# Fitting an antibody to a BrnT toxin

The target is a bacterial toxin of the BrnT family. Its binding site spans several strands, the loops beside them and a helix near the C-terminus. The binder is an antibody Fv, made of a heavy and a light variable domain.

Target sequence: MQFSSFQWDAGNWPKCGAHGLTKQEIEAVFHAGPGIAPDLKHSASEIRQIAVGRASNGRPVFIAFVLRRIDRMILVRPVSARYMHAKEAKRYETQSSNS

Starting design: VH: EVQLVQSGAEVKKPGESLKISCKGSGYPFAFRFIGWVRQMPGKGLEWMGIINPYDSAKRYSPSFQGQVTISADKSITTAYLQWSSLKASDTAMYYCARTQFRILGTRLDLWGQGTLVTVSS VL: DIVMTQTPLSSPVTLGQPASISCRSSQSLDLSQGNNPLSWLQQRPGQPPRLLIYEASSRFSGVPDRFSGSGAGTDFTLKISRVEAEDVGVYYCMQLKQLDFTFGGGTKVEIK

Modelled complex:
């Protein structure tokens, strides 16, 4: 699935940045080709998904997002972003160094 | 080495239970999905279902809903496929495969070696 | 469910000659950005499947360039430009547009 751009407005920013990530850091995660965890009980594009990747400082992050279809564009709408907690990060880092 | 290693071949009788395993190594196991695929002798590939090891959320193909249980234990990087009561028609090769969801280029890029399950009366 | 139909069922090929395998989906696999989540898998005798092509035409790492994929919408093709002995096996298309994923019935490539 490819996206055209990002959707930011008063509904998701600055709330999405509450844990210290900037818009630019969040967007960079998506441009780097993050792992995606779709909702397996789905319905379509309005369902919240999780992106798993690294911020520019190398720290692993979770970013909750939805996809929005506007005209012929697919926009990524981040809704929350956080660094992984210590246990999550340790698991990710230990296994990720071999992949 | 990045790999999925499955448990060994099984010979069972109808009515017996069975749990086969798929152990991932060399990659962040909890952060990638595991799918299960059946191949009956001389037949093609059939999608059985998928699990997110992070939270154990799972989805079964309709043909397999209620027929098997898919589970995972991320602390030992292992996914499982389980039958409570085997049938002769469960005789098949079973593969686990890593499903890597991407915004562009979702793919099944890593496959286990397979577990042959033989169920005979 | 999206039904995937492969033709031919069997493709006996003279060594060094091309092979062409067709896959048709019961509904369009197009996504809105113009990409197509269709993979081709190879299963050599006695081996697990392996990924050859993803996104209809993208060759996976380590796959020889004699393998190429093409197509969009409902019609997709895998081509082997010059068949080699190690290419013997069964080839499957697979749609990844939606869960539950579905496979084509397979095409056996063999040397005649």
């Amino acid at each position: 699935m490819q996206f055209s751009s990002f959707q930011w407005d008063a509904g998701n920013w600055p709330k999405c940045g509450a844990h210290g990530l900037t818009k630019q850091e969040i967007e960079a995660v998506f441009h780097a080709g993050p792992g995606i965890a779709p909702d397996l009980k789905h319905s379509a594009s309005e369902i919240r998904q999780i992106a798993v990747g690294r911020a520019s400082n190398g720290r692993p992050v979770f970013i909750a997002f939805v996809l929005r279809r506007i005209d012929r564009m697919i926009l990524v709408r981040p809704v929350s972003a956080r660094y992984m907690h210590a246990k999550e990060a340790k698991r990710y880092e230990t296994q990720s160094s071999n992949s | 080495e990045v790999q999925l290693v499955q448990s060994g071949a099984e010979v069972k009788k109808p009515g017996e239970s069975l749990k086969i395993s798929c152990k991932g190594s060399g990659y962040p196991f909890a952060f990638r999905f595991i799918g299960w695929v059946r191949q009956m002798p001389g037949k093609g590939l059939e999608w059985m279902g998928i699990i997110n090891p992070y939270d154990s959320a799972k989805r079964y193909s309709p043909s397999f809903q209620g027929q098997v249980t898919i589970s995972a234990d991320k602390s030992i990087t292992t996914a499982y496929l389980q039958w409570s009561s085997l049938k002769a028609s469960d005789t098949a090769m079973y593969y686990c495969a890593r499903t890597q969801f991407r915004i562009l280029g979702t793919r099944l890029d890593l496959w286990g070696q397979g577990t042959l399950v033989t169920v005979s009366s | 469910d999206i039904v995937m139909t492969q033709t031919p069922l069997s493709s006996p090929v003279t060594l060094g000659q091309p092979a062409s395998i067709s896959c048709r989906s019961s509904q369009s696999l197009d996504l809105s950005q113009g990409n197509n989540p269709l993979s081709w898998l190879q299963q050599r005798p006695g081996q697990p499947p392996r990924l050859l092509i993803y996104e209809a035409s993208s060759r996976f790492s380590g796959v020889p360039d004699r393998f190429s994929g093409s197509g969009a919408g409902t019609d997709f093709t895998l081509k082997i430009s010059r068949v080699e002995a190690e290419d013997v096996g069964v080839y499957y298309c697979m749609q990844l547009k939606q869960l539950d994923f579905t496979f084509g019935g397979g095409t056996k490539v063999e040397i005649k």

Every structure and change in binding here is computed, and none is measured. Each variant is compared with the parent, the best design up to that point. Binder residues are marked heavy or light and numbered sequentially along each chain.

## Heavy CDR2 and light CDR1

In what direction, if any, would heavy K58W move predicted binding?

Result: Sharply downward. Heavy K58, in CDR2, only grazes target L40, yet with tryptophan there the antibody has no reliable modelled placement. A bulky ring may fit poorly where a flexible lysine sits, though so slight a contact explains little.

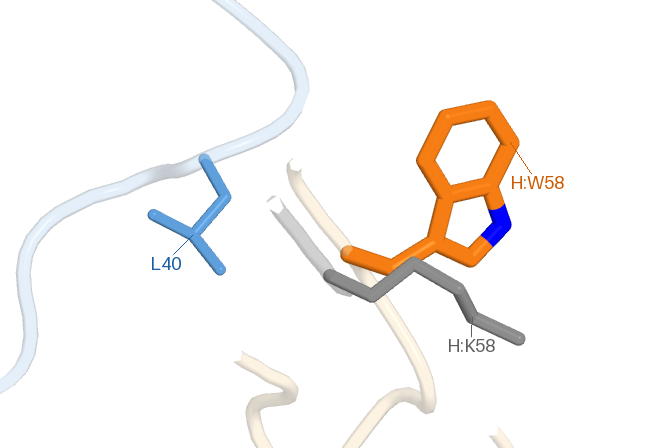
Heavy K58W beside target L40, with the old side chain gray, the new one orange and the target blue. Only one of the repeated predictions is pictured each time, with dashes for its possible hydrogen bonds; a bond that most other predictions lack is treated as absent in the text.

Suppose someone swaps in light G34V. Is that an upgrade?

Result: Yes, a predicted upgrade, and this variant becomes the parent. The CDR1 glycine has no lasting contact, while valine brushes target Q2. Light L99 gains packing against target L40, and light Q33 loses its packing against target Q2 and I74. Valine restricts the backbone more than glycine, so the benefit may come from reshaping the loop.

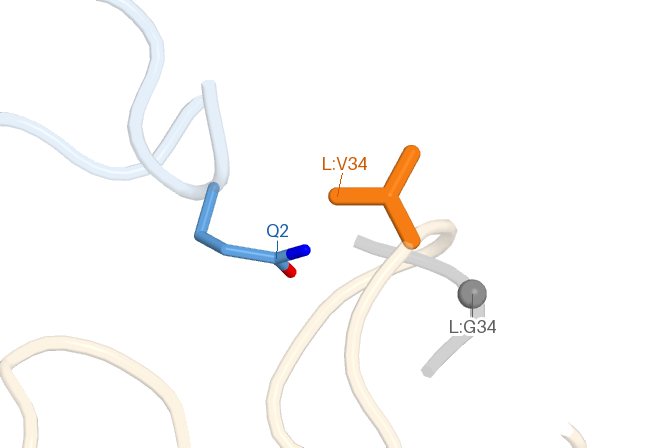
Light G34V beside target Q2.

## The heavy loops and their light-chain neighbours

Is it correct to say that heavy I103L outperforms the parent?

Result: No, predicted performance is on par, and the parent stays. Both isomers nestle against target F3, F30 and I36 from heavy CDR3. Leucine also reaches target F65, while light S32 loses target I74. This hydrophobic patch appears to accept either shape.

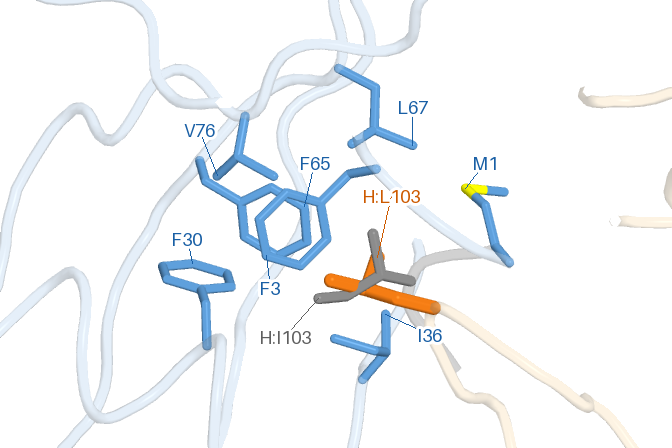
Heavy I103L among target F3, F30, I36 and F65.

Is the variant with heavy P28S, heavy F33N and light Q33E a poorer binder than the parent?

Result: Yes, it is predicted to be far poorer. In the parent's CDR1 loops, heavy P28 rests against target Q95 and S96, heavy F33 covers target A37, P38 and L40, and light Q33 meets target R72. The variant finds no dependable pose. Putting polar asparagine over a nonpolar patch is a plausible cause, but the three mutations cannot be separated.

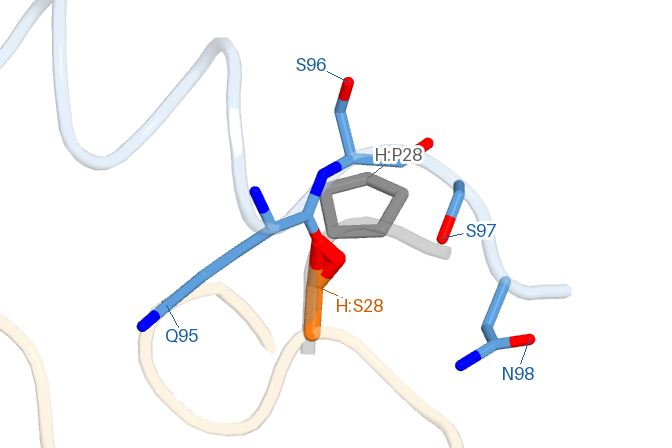
Heavy P28S near target Q95, S96, S97 and N98.

In which direction does heavy A30I push binding?

Result: Nowhere much, by prediction, so alanine stays. At this CDR1 position, isoleucine turns faint contact with target R91 and Q95 into firmer packing against Q95. However, heavy F31 loses target M84, and heavy Y54 loses both target F62 and a hydrogen bond to target E88. The gain and losses may cancel.

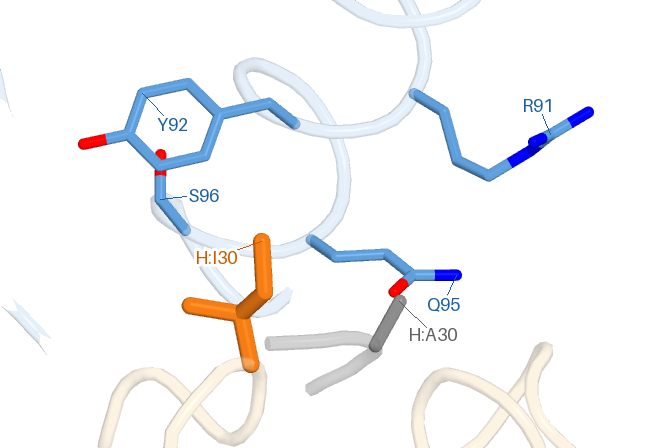
Heavy A30I alongside target R91, Y92, Q95 and S96.

What does heavy A57G do to binding?

Result: Nothing notable; modelled binding holds steady and the parent is kept. Either residue at this CDR2 position just skims target L40, suggesting that alanine's methyl group contributes little.

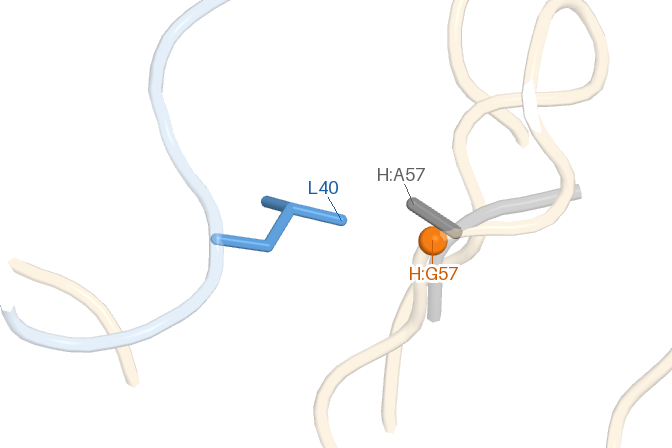
Heavy A57G next to target L40.

In what direction, if any, would heavy I103L with light S32L move binding?

Result: Upward in the prediction, and both mutations carry forward. Heavy L103 keeps target F3, F30 and I36 and adds F65 and V76. Light position 32, in CDR1, trades packing against target I74 for glancing contact with target L67 and R69. The antibody shifts: heavy R59 gains a hydrogen bond to the target H42 backbone, and light L99 reaches target P38 and I47. Heavy F31 and Y54 leave target F62, and heavy F31 also leaves target M84.

Heavy I103L alone is neutral on the same parent, so light S32L seems to make the difference, either by itself or in partnership.

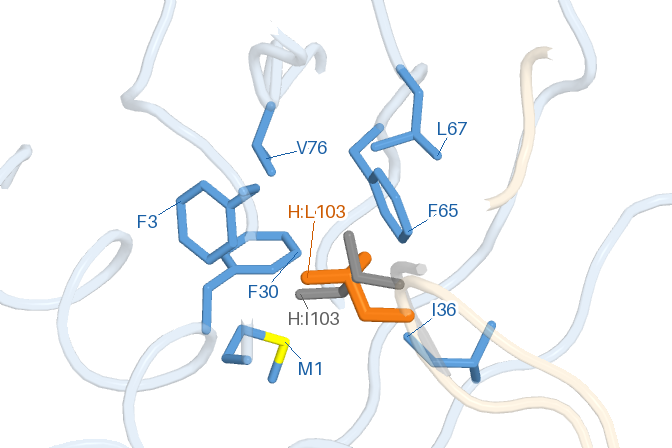
Heavy I103L among target F3, F30, I36, F65 and V76.

Suppose heavy A30I and light L31Y go in together. Is that an upgrade?

Result: No, a large predicted downgrade. Heavy I30 engages target Y92 and Q95, where alanine has no stable partner. In light CDR1, tyrosine exchanges leucine's faint contact with target R69 for equally faint ones with target Q49 and L67. The pose moves, and despite some new packing, heavy L103 loses target F30 and heavy R59 loses its bond to target H42. Heavy A30I is neutral on an earlier parent, which casts suspicion on the tyrosine without isolating it.

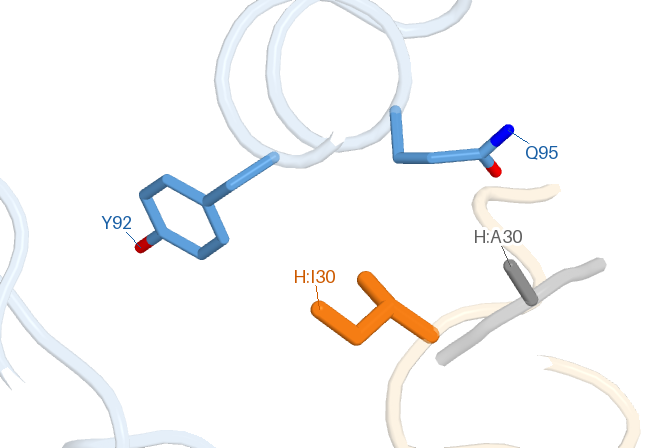
Heavy A30I near target Y92 and Q95, with the old binder laid onto the new pose.

Is it correct to say that combining heavy P28S, Y54L and L108V outperforms the parent?

Result: Correct; it is predicted to bind better and becomes the parent. In heavy CDR1, serine loosens proline's hold on target Q95 to a light touch along target Q95, S96 and S99. In CDR2, leucine gives up tyrosine's packing against target R91 and only grazes Q95. Heavy position 108, in CDR3, has no persistent contact either way. Meanwhile, heavy F31 leaves target R91 and gains target G35 and A37. Easing off the helix may let that ring settle onto the strand, though no single mutation can take the credit.

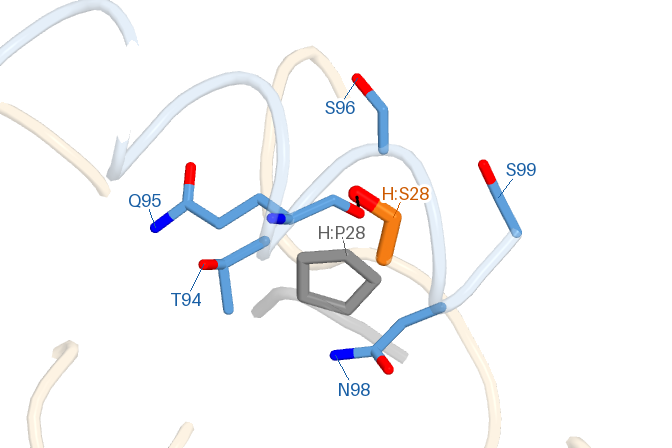
Heavy P28S beside target Q95, S96 and S99.

## The CDR3 loops and surrounding contacts

Is the variant with heavy S28I and light D100P a poorer binder than the parent?

Result: Yes, much poorer by prediction. Heavy S28 lies loosely against the target's C-terminal end, and light D100, in CDR3, has no regular partner. The variant cannot be placed with confidence. The contacts do not explain this, although proline could distort the light loop.

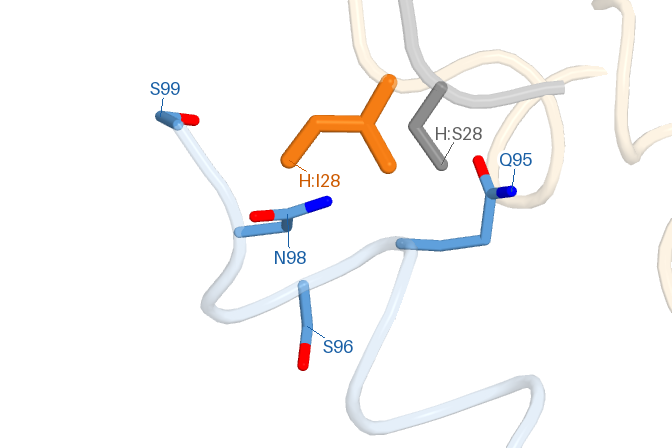
Heavy S28I near target Q95, S96, N98 and S99.

In which direction do heavy R102T and light Q33E push binding?

Result: Steeply downward, as computed. Heavy position 102, in CDR3, remains marginal, brushing target I36 and now Q49. Light Q33 hydrogen-bonds to the target S45 backbone and leans on target E46, whereas glutamate forms a salt bridge with target R69. Light CDR1 gains further packing, but heavy L103 loses target V76, heavy L104 loses target F3 and light L99 loses target P38. An attractive charge pair apparently cannot make up for those losses.

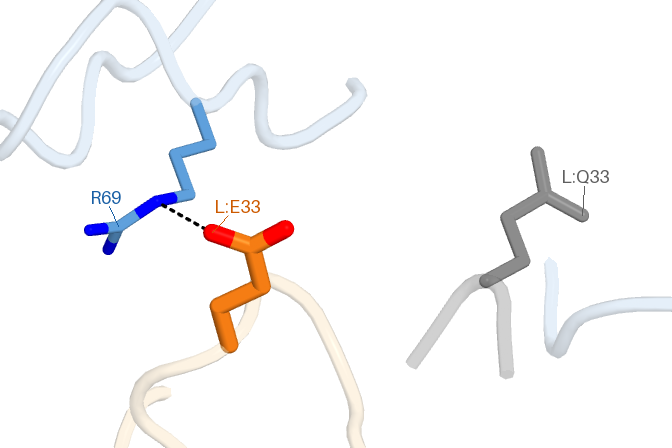
Light Q33E and target R69, with the old binder laid onto the new pose.

What do heavy F33M and light Q98S do to binding?

Result: They greatly weaken predicted binding. Methionine still covers target A37, P38 and L40, but the short serine in light CDR3 gives up target I47. The pose shifts, bringing some new contacts while pulling heavy F31 off target G35 and A37 and breaking heavy R59's hydrogen bond to the target L40 backbone. Either the flat ring or glutamine's reach may help set the antibody's position.

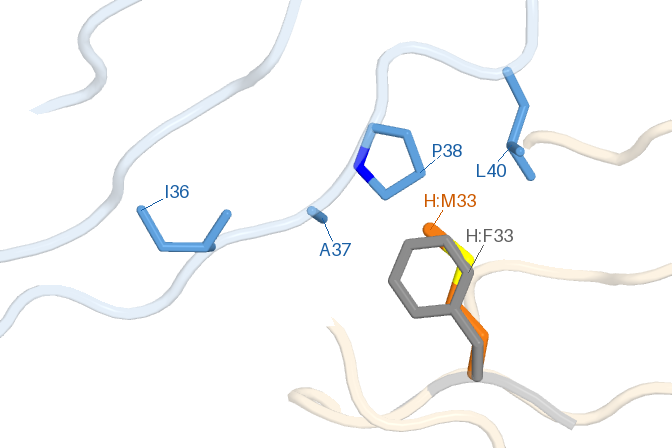
Heavy F33M with target I36, A37, P38 and L40.

In what direction, if any, would heavy A57W with heavy R102M move binding?

Result: Far downward in the model. In the parent, heavy A57 skims target L40 and K41, and heavy R102 skims target I36. No convincing complex emerges for the variant. Tryptophan may crowd the target loop, but losing arginine could also matter, as both variants that replace it fare badly.

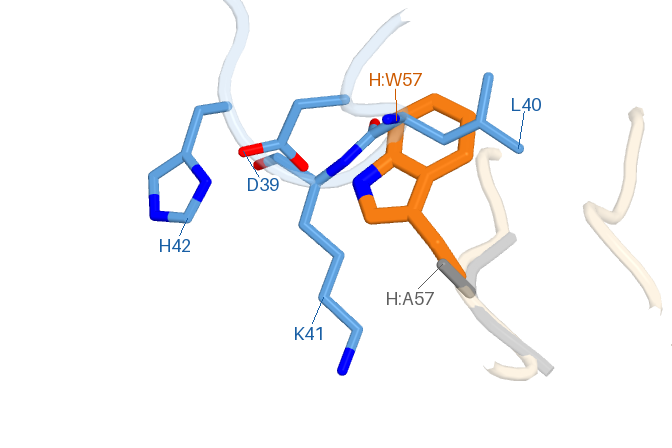
Heavy A57W near target D39, L40, K41 and H42, with the variant laid onto the parent's pose.

## The target's strands and their flanks

Suppose someone swaps in heavy F31W and heavy F101G. Is that an upgrade?

Result: No, a severe computed downgrade. In the parent, heavy F31 of CDR1 spans target G35, I36, A37, V52 and Y92, while heavy F101 of CDR3 lies over target I36 and P38. With one ring enlarged and the other removed, the binding mode becomes uncertain. Crowding, an empty space or both could be responsible.

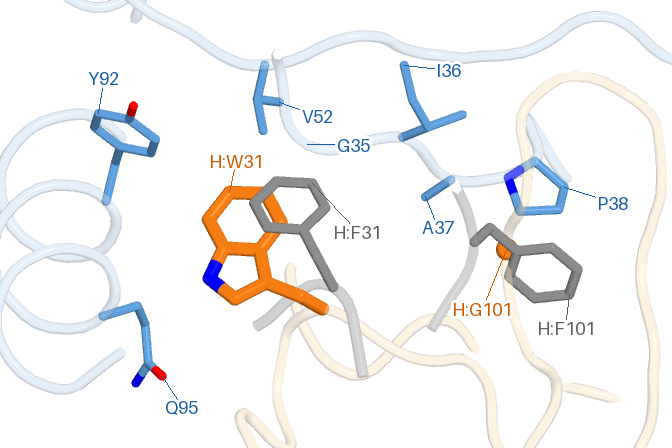
Heavy F31W and F101G with target G35, I36, A37, P38, V52 and Y92.

Is it correct to say that heavy F101G, L103I and L104F together outperform the parent?

Result: Incorrect; the variant is predicted to underperform by a wide margin. Alongside the parent's heavy F101, heavy L103 fits against target F3, F30, F65 and V76, and heavy L104 against target M1, Q2, F3 and I74. The altered CDR3 yields no trustworthy pose. Earlier parents tolerate isoleucine at heavy 103, so the lost ring or the added bulk seems likelier to blame.

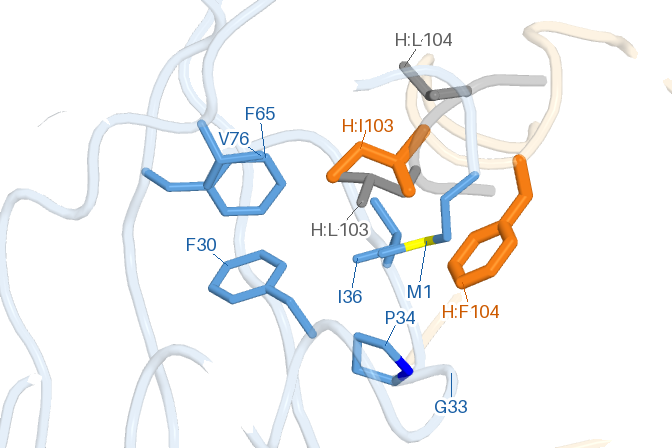
Heavy L103I and L104F among target M1, F30, I36, F65 and V76.

Is the variant with heavy S28Y, F33W and I51L a poorer binder than the parent?

Result: Yes, it is expected to bind far more poorly. Heavy Y28 gains a hold on target Y92 and Q95, heavy W33 keeps target P38 and L40 but drops A37, and heavy position 51, in CDR2, loses its slight touch on target L40. In the shifted pose, heavy I50 and R59 also lose their contacts with that leucine, and heavy D55 approaches target D39. Like-charge repulsion and a looser grip on this loop may outweigh the new packing.

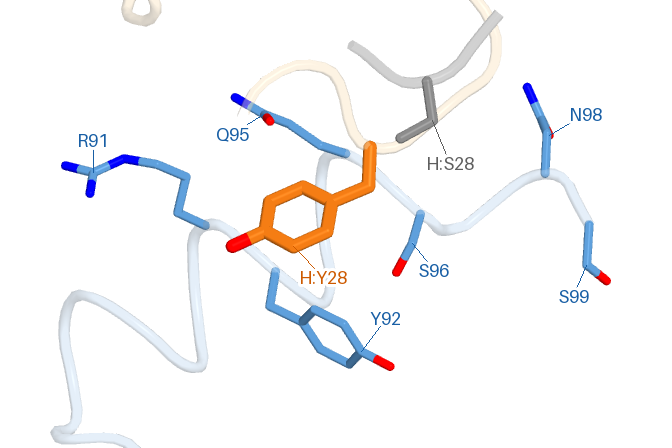
Heavy S28Y beside target R91, Y92, Q95 and S96.

In which direction does heavy F31H push binding?

Result: Strongly downward, by prediction. Phenylalanine bridges the target's G35–A37 strand, V52 and Y92, while histidine leaves the antibody without a well-defined placement. This single mutation suggests that being aromatic is not enough: the smaller, more polar ring seems a poor match for a largely nonpolar surface.

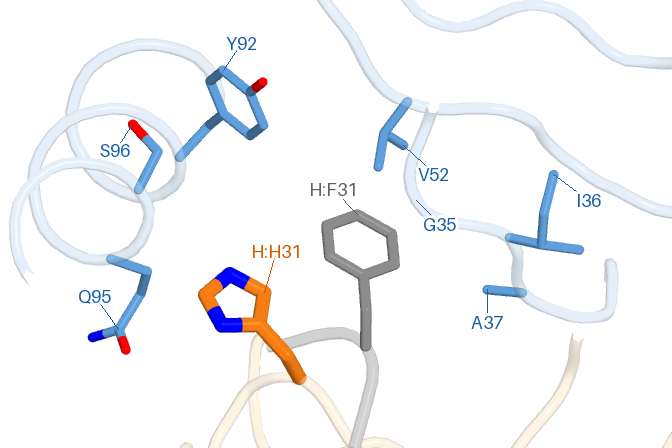
Heavy F31H with target G35, I36, A37, V52 and Y92.

What does light L31Y do to binding?

Result: It weakens modelled binding a great deal. Light L31 has no consistent contact in this parent, and tyrosine merely brushes target Q49 and L67. The antibody moves, giving light L32 contact with target L67 and I74, while heavy F31 loses target A37 and heavy L103 loses target F3 and F30. Both variants carrying this tyrosine separate heavy L103 from target F30, so it may favor light-chain packing at the heavy chain's expense.

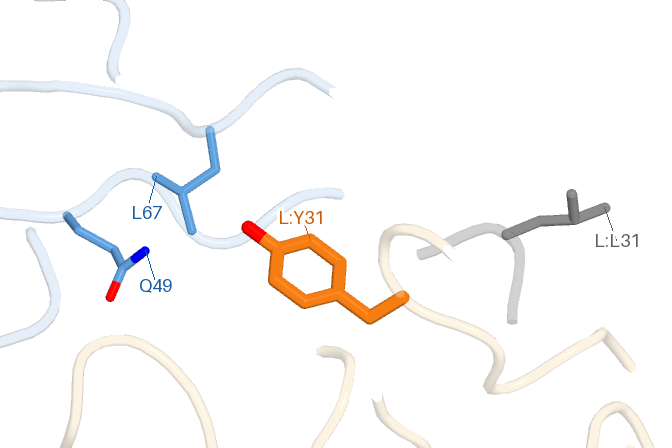
Light L31Y near target Q49 and L67, with the old binder laid onto the new pose.

## The whole interface

The best design carries heavy P28S, Y54L, I103L and L108V with light S32L and G34V. It is predicted to bind far better than the starting design, and its interface is modelled with confidence.

Final design: VH: EVQLVQSGAEVKKPGESLKISCKGSGYSFAFRFIGWVRQMPGKGLEWMGIINPLDSAKRYSPSFQGQVTISADKSITTAYLQWSSLKASDTAMYYCARTQFRLLGTRVDLWGQGTLVTVSS VL: DIVMTQTPLSSPVTLGQPASISCRSSQSLDLLQVNNPLSWLQQRPGQPPRLLIYEASSRFSGVPDRFSGSGAGTDFTLKISRVEAEDVGVYYCMQLKQLDFTFGGGTKVEIK

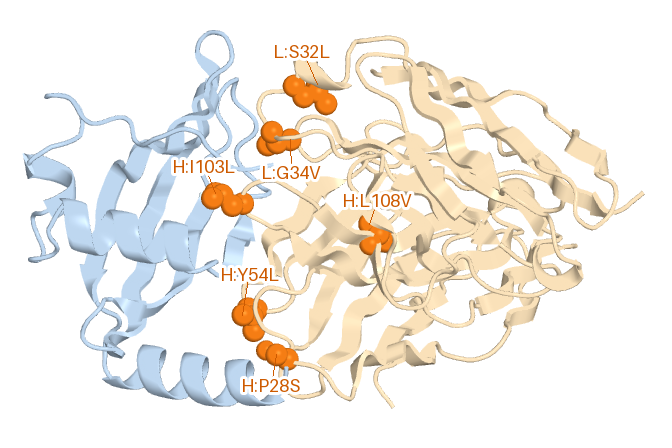
The final complex, with the target pale blue, the binder pale orange and side chains that differ from the start as orange spheres.

What does this target want from a binder? The predictions favor hydrophobic cover along target G35 to L40, supplied by phenylalanines at heavy 31, 33 and 101. The evidence is clearest at heavy 31, since the other two change only alongside further mutations. They also favor aliphatic side chains at heavy 103 and 104, on the patch around target F3, with leucine or isoleucine tolerated at heavy 103.

Around that core, heavy I50 and light L99 give target L40 nonpolar neighbours, and light Q98 reaches target I47. Heavy R59 and light Q33 provide hydrogen bonds to the target backbone. In light CDR1, the predictions favor leucine at 32 and valine at 34, although neither makes much direct contact. Heavy 28 is best left small on present evidence, as both variants with a larger residue there fare badly, albeit with other mutations aboard.

The predictions argue against histidine at heavy 31 and against bulky aromatics at the rim, particularly tryptophan at heavy 58 and tyrosine at light 31. They also discourage trading established hydrophobic packing for a new contact at the edge, even a salt bridge.